The starting design is a 65-residue, three-helix minibinder that lies against its target, a bacterial immunity MXAN-0049 domain-containing protein, touching mostly loops.

Target sequence: MYYVMACSGPVPIAAMDQAPRLPGGPWFTGARIDIQVPQPLQYTLSSTYRGTPKAFYGPGVPLIRNDLVGALREAGVDNFELFDAVLKDPVTGQERHDYKAFNVLGLVAAADMDKSQRAPINLESEMIDVFFDSLVIDASKTQGLLMFRLAQSVNAIIVHERVKQAVEKQGVPGMVFYKPEDWSG

Starting design: GLTPREEHIAEAKANAELYFDKYGIPKDPKSPELKKRLKEVLKGPEIDEDERIELFKYTQVYINH

This is the structural model for those sequences.
């Protein structure tokens, strides 16, 4: 059983204002990062959308909290890279060092395109030709991976049920695991 | 409370509004100004490629639900 992994809380969330921009673009390709990464990578929380920092931020160069990393490793996930990061709060001046920059290794075309429900795209997009209203994962295409980026929707991180169980056992706040049929993206 | 589907839709809409505030996009889903400004942002230099993908997909949910 596979799920779409997201972090939607604890509410109110602290929004991210700035994440690093690096040569080669965002880290959604599933490929190893072979450039020299300037460390620590600098992230800045929003001064406007205040709350609790999330365990995971996906856009750009993803950011992951150490407790979530621990849960992934406990589940047996080994296909990712970590780089030093600092998370800054521009209002309080506080810096957090319990986060890492995070690169998922593996871009897998595991969506069942025949069984998944796709919606009409109402907006012109040069980069997106598929929008899922409901997703079906073809388990025969996952290669037994516990975590991967979905090639048909690169912002989606797909995890095996074993990962969901480990994250829930660790009690990582705000983590949500959507059944693919309940997910749209 | 909300079903898991409804929770996902609510989250996606909330994420769309964060992007709208960040990039100055009007929030009225029926307004032609939303689609016009969205197109300018998606084609412009101020947003990275994965933010473009997220903005597009969250806005699609926002408009359709």
């Amino acid at each position: 059983m596979y799920y779409v992994m997201a972090c939607s809380g604890p509410v109110p969330i602290a929004a991210m204002d700035q994440a690093p921009r690096l040569p080669g673009g965002p880290w959604f390709t599933g490929a190893r990062i072979d450039i020299q990464v300037p460390q620590p990578l600098q992230y800045t929380l929003s001064s406007t959308y205040r709350g609790t920092p999330k365990a995971f931020y996906g856009p750009g160069v993803p950011l992951i909290r150490n407790d979530l990393v621990g849960a992934l490793r406990e589940a047996g996930v080994d296909n990712f890279e970590l780089f030093d990061a600092v998370l800054k709060d521009p209002v309080t001046g506080q810096e957090r060092h319990d986060y890492k920059a995070f690169n998922v290794l593996g871009l897998v075309a595991a969506a069942d395109m025949d069984k998944s429900q796709r919606a009409p795209i109402n907006l012109e997009s040069e980069m997106i030709d598929v929008f899922f209203d409901s997703l079906v994962i073809d388990a025969s295409k996952t290669q037994g991976l516990l975590m991967f980026r979905l090639a048909q929707s690169v912002n989606a991180i797909i995890v095996h049920e074993r990962v969901k169980q480990a994250v829930e056992k660790q009690g990582v706040p705000g983590m949500v695991f959507y059944k693919p049929e309940d997910w749209s993206g | 409370g909300l079903t898991p589907r409804e929770e996902h839709i609510a989250e996606a809409k909330a994420n769309a509004e964060l992007y709208f505030d960040k990039y100055g996009i009007p929030k009225d889903p029926k307004s032609p100004e939303l689609k016009k400004r969205l197109k300018e942002v998606l084609k412009g230099p101020e947003i990275d490629e994965d933010e473009r993908i997220e903005l597009f997909k969250y806005t699609q949910v926002y408009i359709n639900h």

The structures and binding effects here are all inferred by computation, and none has been observed experimentally.

The binder's third helix runs from the target's Pro26, Phe28 and Pro59, past Asn155, to Phe131 and the loop around Leu123. The second helix also reaches that leucine, while the first meets the target's Tyr49, Asp133, Tyr178 and C-terminal tail. Each mutant is made from, and compared with, the best design so far, which I call the working design. Edits always refer to the binder.

The first mutant is E49K+E54Q, on the third helix. Glu49 rests against the target's Pro26, Phe28 and Met127, and Glu54 against its Pro59. The pair is predicted to weaken binding and is dropped. The mutant has no reliable placement, so there are no new contacts to read. Removing two acids and adding a base may suit this surface poorly, but the edits cannot be separated.

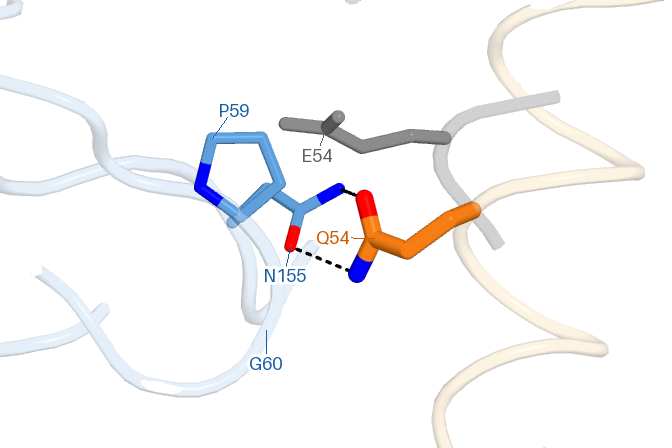
E54Q near the target's Pro59, Gly60 and Asn155, with the old side chain in gray, the new one in orange and target residues in blue. Dashes in these pictures mark polar contacts in a single prediction; some don't hold up in repeat predictions, and the text doesn't count them.

I53K changes a third-helix isoleucine that sits against the target's Phe28 and Asn155. The result is a large predicted loss, with no dependable binding geometry. Covering an aromatic ring suits a branched hydrocarbon, whereas lysine would probably have to bury a charge there. Ile53 stays.

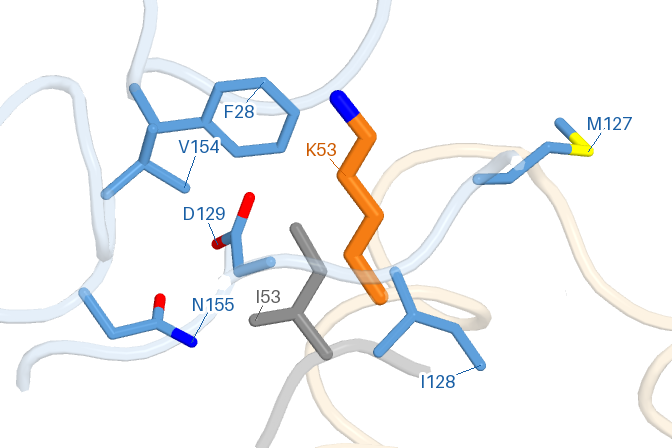
I53K among the target's Phe28, Ile128 and Asn155.

E54K reverses the charge of the glutamate lying beside the target's Pro59. This mutant is far inferior by the score and is set aside. Its position on the target is uncertain. A proline contact alone does not explain such sensitivity, though the result suggests that positive charge is unwelcome here.

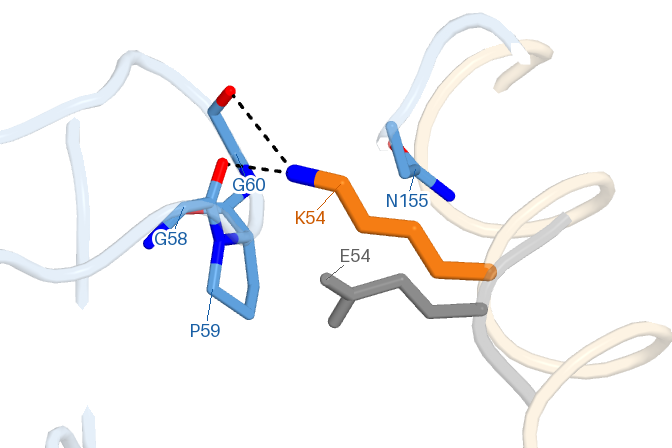
E54K beside the target's Pro59, Gly60 and Asn155.

E49A trims away most of the side chain that touches the target's Pro26, Phe28 and Met127. Predicted binding is essentially unchanged, and the working design keeps Glu49. Alanine reaches only Pro26, so the glutamate's charge and its other contacts appear dispensable.

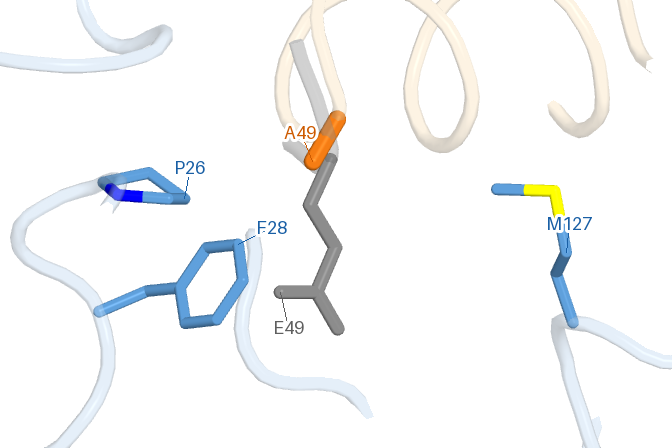
E49A with the target's Pro26, Phe28 and Met127.

Near the end of the third helix, V61I adds a carbon to a valine that meets the target's Phe131. The edit is predicted to strengthen binding and enters the working design. Isoleucine keeps Phe131 and extends to the target's Ser184, while the binder's Pro4 picks up the target's Asp182. The likely benefit is that it fills a little spare room while remaining hydrophobic and beta-branched.

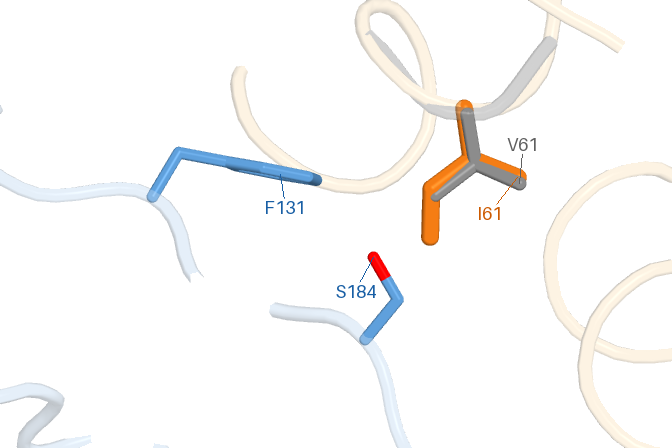
V61I with the target's Phe131 and Ser184.

K57E acts one helical turn earlier. Lys57 lies along the target's Ile128, Phe131 and Gly185 and hydrogen-bonds to its Ser153 and Asn155. The swap is predicted to impair binding severely and is rejected. No trustworthy complex emerges. Lysine offers a long hydrocarbon stem ending in a hydrogen-bond donor, and the shorter, negatively charged glutamate probably cannot stand in for either part.

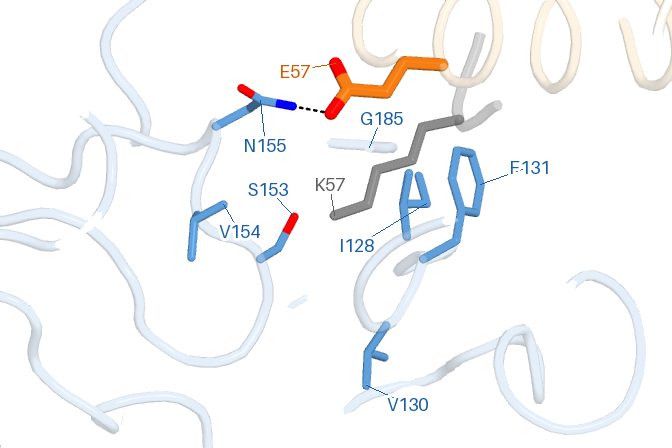
K57E among the target's Ile128, Phe131, Ser153, Asn155 and Gly185.

I53K now comes up in the design carrying Ile61, where Ile53 touches the target's Phe28, Ile128 and Asn155. By the score it is far inferior, so the isoleucine is retained. Once again the binder's placement is unresolved. The same result in both backgrounds supports the idea that this spot needs a nonpolar side chain.

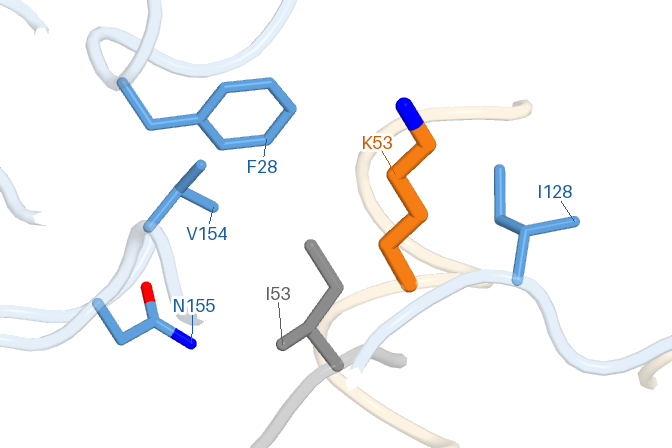
I53K in the Ile61 background, near the target's Phe28, Ile128 and Asn155.

D50Y+F56L alters two third-helix positions. Asp50 touches the target's Phe28, Pro59 and Gly60 and hydrogen-bonds to the Gly60 backbone, while Phe56 sits against its Ile121, Leu123, Ser125 and Ile128. Together they give a predicted gain, and both are carried forward. Tyr50 gives up the hydrogen bond but spreads over the target's Phe28, Gly58, Pro59 and Asn155. Leu56 trades Ile121 for Met127 and keeps the rest. Elsewhere, the binder's Gln60 gains a hydrogen bond to the target's Asn122 backbone, and Glu54 leaves Pro59. An aromatic ring plausibly suits the phenylalanine and proline surface, and leucine the aliphatic loop, but neither edit can be credited alone.

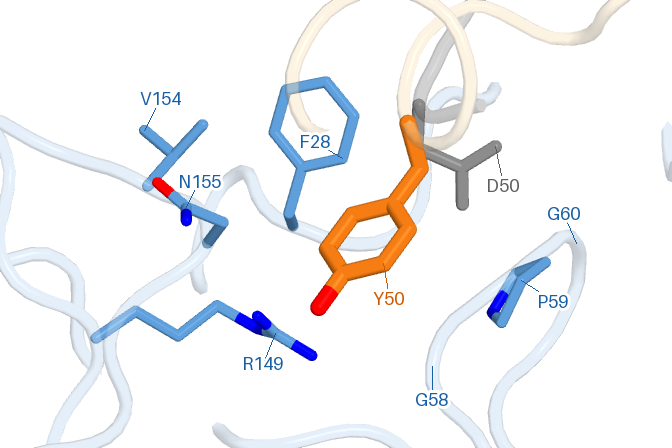
D50Y with the target's Phe28, Gly58, Pro59 and Asn155.

E7D+L38Y involves the other two helices. Glu7, on the first, only grazes the target's Tyr178, and Leu38, on the second, leans on its Leu123. This combination is inferior by the score and is not kept. Both new residues retain the old partners. Some third-helix contacts appear, but the binder's Arg5 loses its hydrogen bond to the target's Ser184, Arg52 loses Met127 and Ile53 loses Asn155. The bulkier tyrosine may shift the binder, or aspartate, a poorer helix former, may unsettle the first helix.

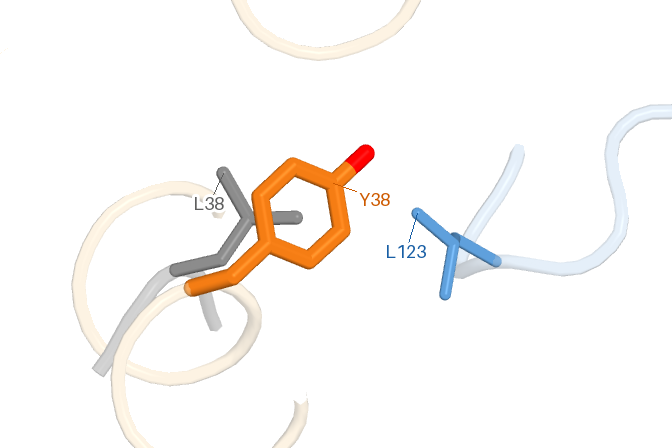
L38Y beside the target's Leu123.

E46K+D48L falls in the loop before the third helix. Glu46 hydrogen-bonds through its backbone to the target's Arg21, which Asp48 also touches. A large predicted loss follows, and both acids stay. Lys46 finds no stable partner, and Leu48 contacts the target's Gln18 instead. Despite a few gains elsewhere, the first helix loses hydrogen bonds to the target's Asp17, Tyr49 and Ser184. An acidic loop probably complements Arg21 better than one bearing lysine, although each edit's share is unknown.

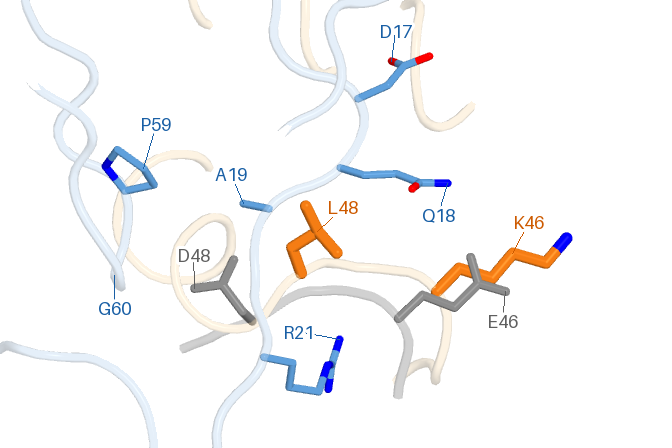
E46K+D48L near the target's Asp17, Gln18 and Arg21.

E54D shortens a glutamate that by now only brushes the target's Asn155. It is predicted to improve binding and joins the working design. Asp54 hydrogen-bonds to Asn155, as does the backbone of the binder's Tyr50, while Ile63 slips away from the target's Leu123. The shorter side chain seems to hold the same negative charge at a better distance from the asparagine's amide.

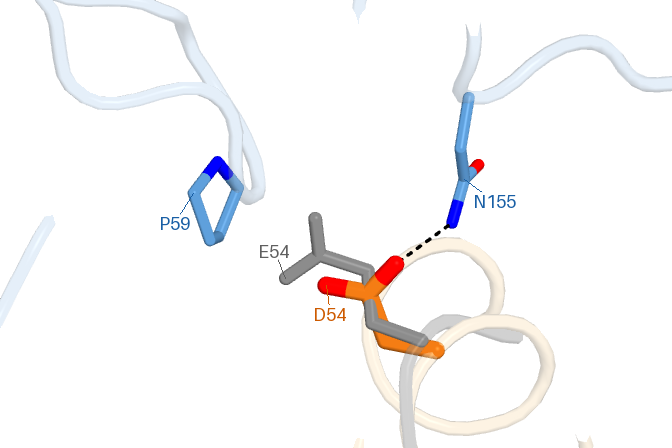
E54D with the target's Pro59 and Asn155.

K57Y puts a ring in place of the lysine, which currently lines the target's Ile128, Phe131 and Gly185 and hydrogen-bonds to its Ser153 and the backbone of Val130. The prediction is for much weaker binding, so Lys57 remains. Tyrosine keeps the packing contacts and also touches Ser153 and Asn155, but makes neither hydrogen bond. Polar contacts form elsewhere, including a salt bridge from the binder's Asp48 to the target's Arg21, while Pro4 and Arg5 lose contacts with the target's tail. Taken with K57E, this suggests that the site needs lysine's charged donor tip, and that filling the space is not enough.

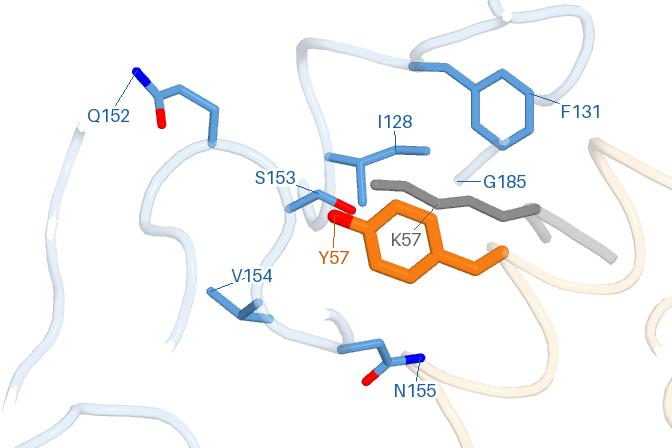
K57Y among the target's Ile128, Phe131, Ser153, Asn155 and Gly185.

E46D shortens the loop residue whose backbone hydrogen-bonds to the target's Arg21. It is about level by the score, and Glu46 is kept. Aspartate makes only a glancing contact with the arginine, so that hydrogen bond appears to matter little, at least while the negative charge remains.

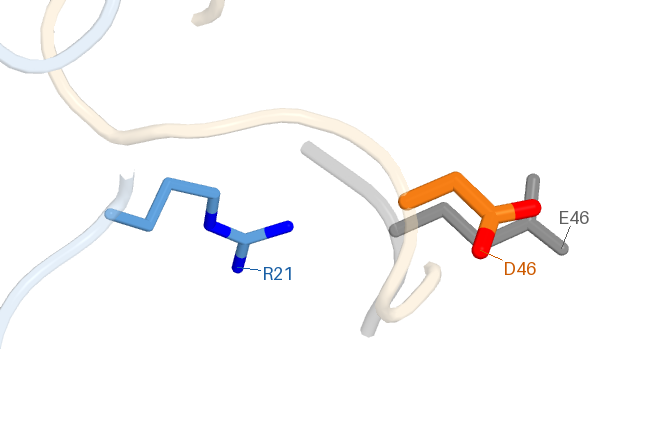
E46D beside the target's Arg21.

D54N turns the carboxylate that hydrogen-bonds to the target's Asn155 into an amide of similar size. This is a predicted loss, and the aspartate stays. Asn54 still bonds to Asn155, but the binder's Tyr50 backbone no longer does, and its Asn64 loses a hydrogen bond to the target's Asn122. With aspartate ahead of both glutamate and asparagine, and lysine well behind glutamate, short reach and negative charge both seem to count.

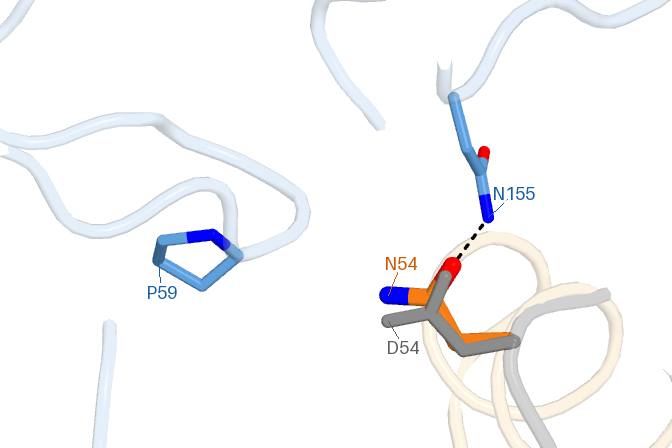
D54N with the target's Pro59 and Asn155.

R5Q+I63Q changes both ends of the binder. Arg5 hydrogen-bonds to the target's Ser184 and the backbone of Asp133 and lies against Asp182, whereas Ile63 scarcely reaches the target's Leu123. The mutant is predicted to impair binding sharply and is discarded. Gln5 keeps only the Asp182 contact, and Gln63 skims the target's Asn122. The binder's Lys57 gains a salt bridge to the target's Asp129, but it and Leu56 lose Ile128, and Arg52 loses Met127. Removing a long, positive donor from between two aspartates is the likelier cause, though this pair cannot establish that.

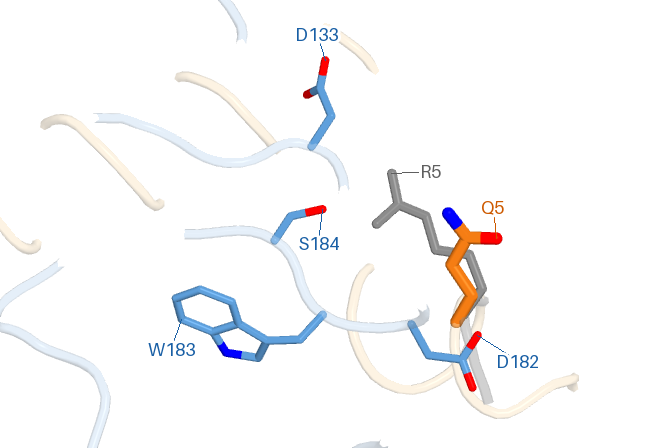
R5Q among the target's Asp133, Asp182, Trp183 and Ser184.

L56T replaces the third-helix leucine nestled against the target's Leu123, Ser125 and Ile128. By the score the mutant is far inferior, and Leu56 is retained. Its docking is too uncertain to interpret. Both phenylalanine and leucine are accommodated here, so threonine is probably too small and polar for the patch, besides being a weaker helix former.

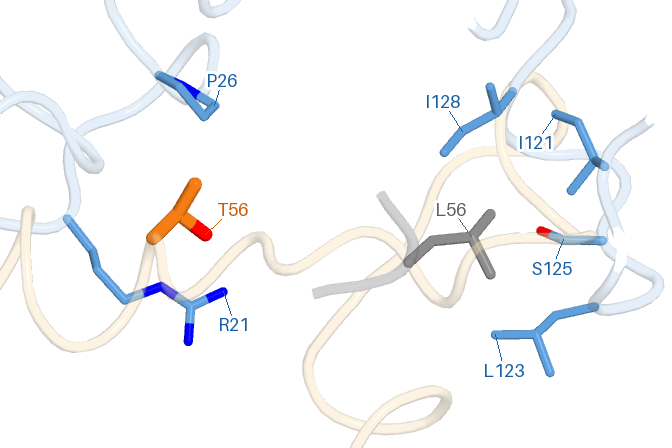
L56T laid onto the earlier design's pose, near the target's Ile121, Leu123, Ser125 and Ile128.

E7F places an aromatic ring on the first helix, where the glutamate makes only marginal contact with the target's Tyr178. Predicted binding hardly moves, and the edit is not adopted. Phe7 settles against the target's Val176 and Tyr178, and the binder's Glu11 gains a hydrogen bond to the target's Ser8. The contacts do not explain why these additions bring no clear benefit.

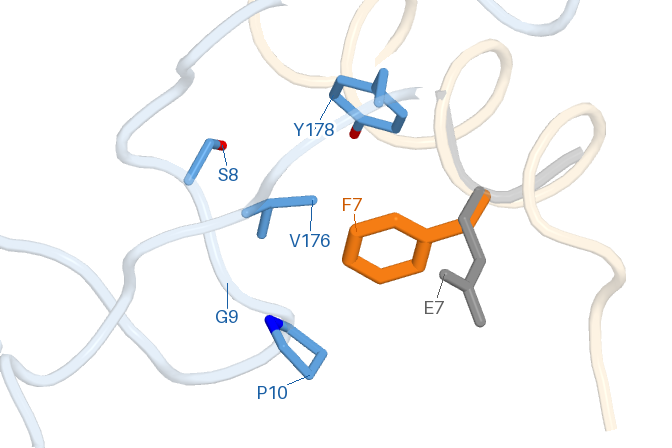
E7F near the target's Ser8, Val176 and Tyr178.

The best design overall is therefore D50Y+F56L+E54D+V61I, with every retained edit on the third helix. It is far superior to the start by the score, and its interface is predicted with confidence.

Final design: GLTPREEHIAEAKANAELYFDKYGIPKDPKSPELKKRLKEVLKGPEIDEYERIDLLKYTQIYINH

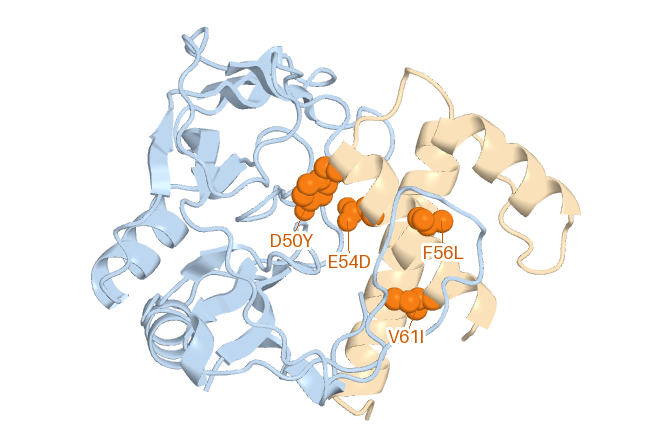
The whole final complex, with the target in pale blue, the binder in pale orange and the side chains that differ from the start as orange spheres.

For this target, the predictions favor a third helix that combines hydrophobic cover with a few well-placed charges. On the binder, that means Ile53 against the target's Phe28, a sizeable nonpolar residue at 56 against Leu123 and Ile128, and Ile61 reaching Phe131 and Ser184. Tyr50, over the target's Phe28 and Pro59, is favored together with Leu56. Position 54 prefers a short acid facing the target's Asn155, and position 57 a lysine that can donate hydrogen bonds to Ser153 and the Val130 backbone. On the weaker evidence of paired edits, the predictions also favor keeping the binder's Arg5 by the target's Asp133 and tail, its Leu38 by Leu123, and its acidic loop by Arg21.

The binder tolerates alanine at 49, aspartate at 46 and phenylalanine at 7, without predicted benefit. The changes the predictions argue against are lysine at 53 or 54, loss of the negative charge at 54, threonine at 56, and glutamate or tyrosine in place of Lys57.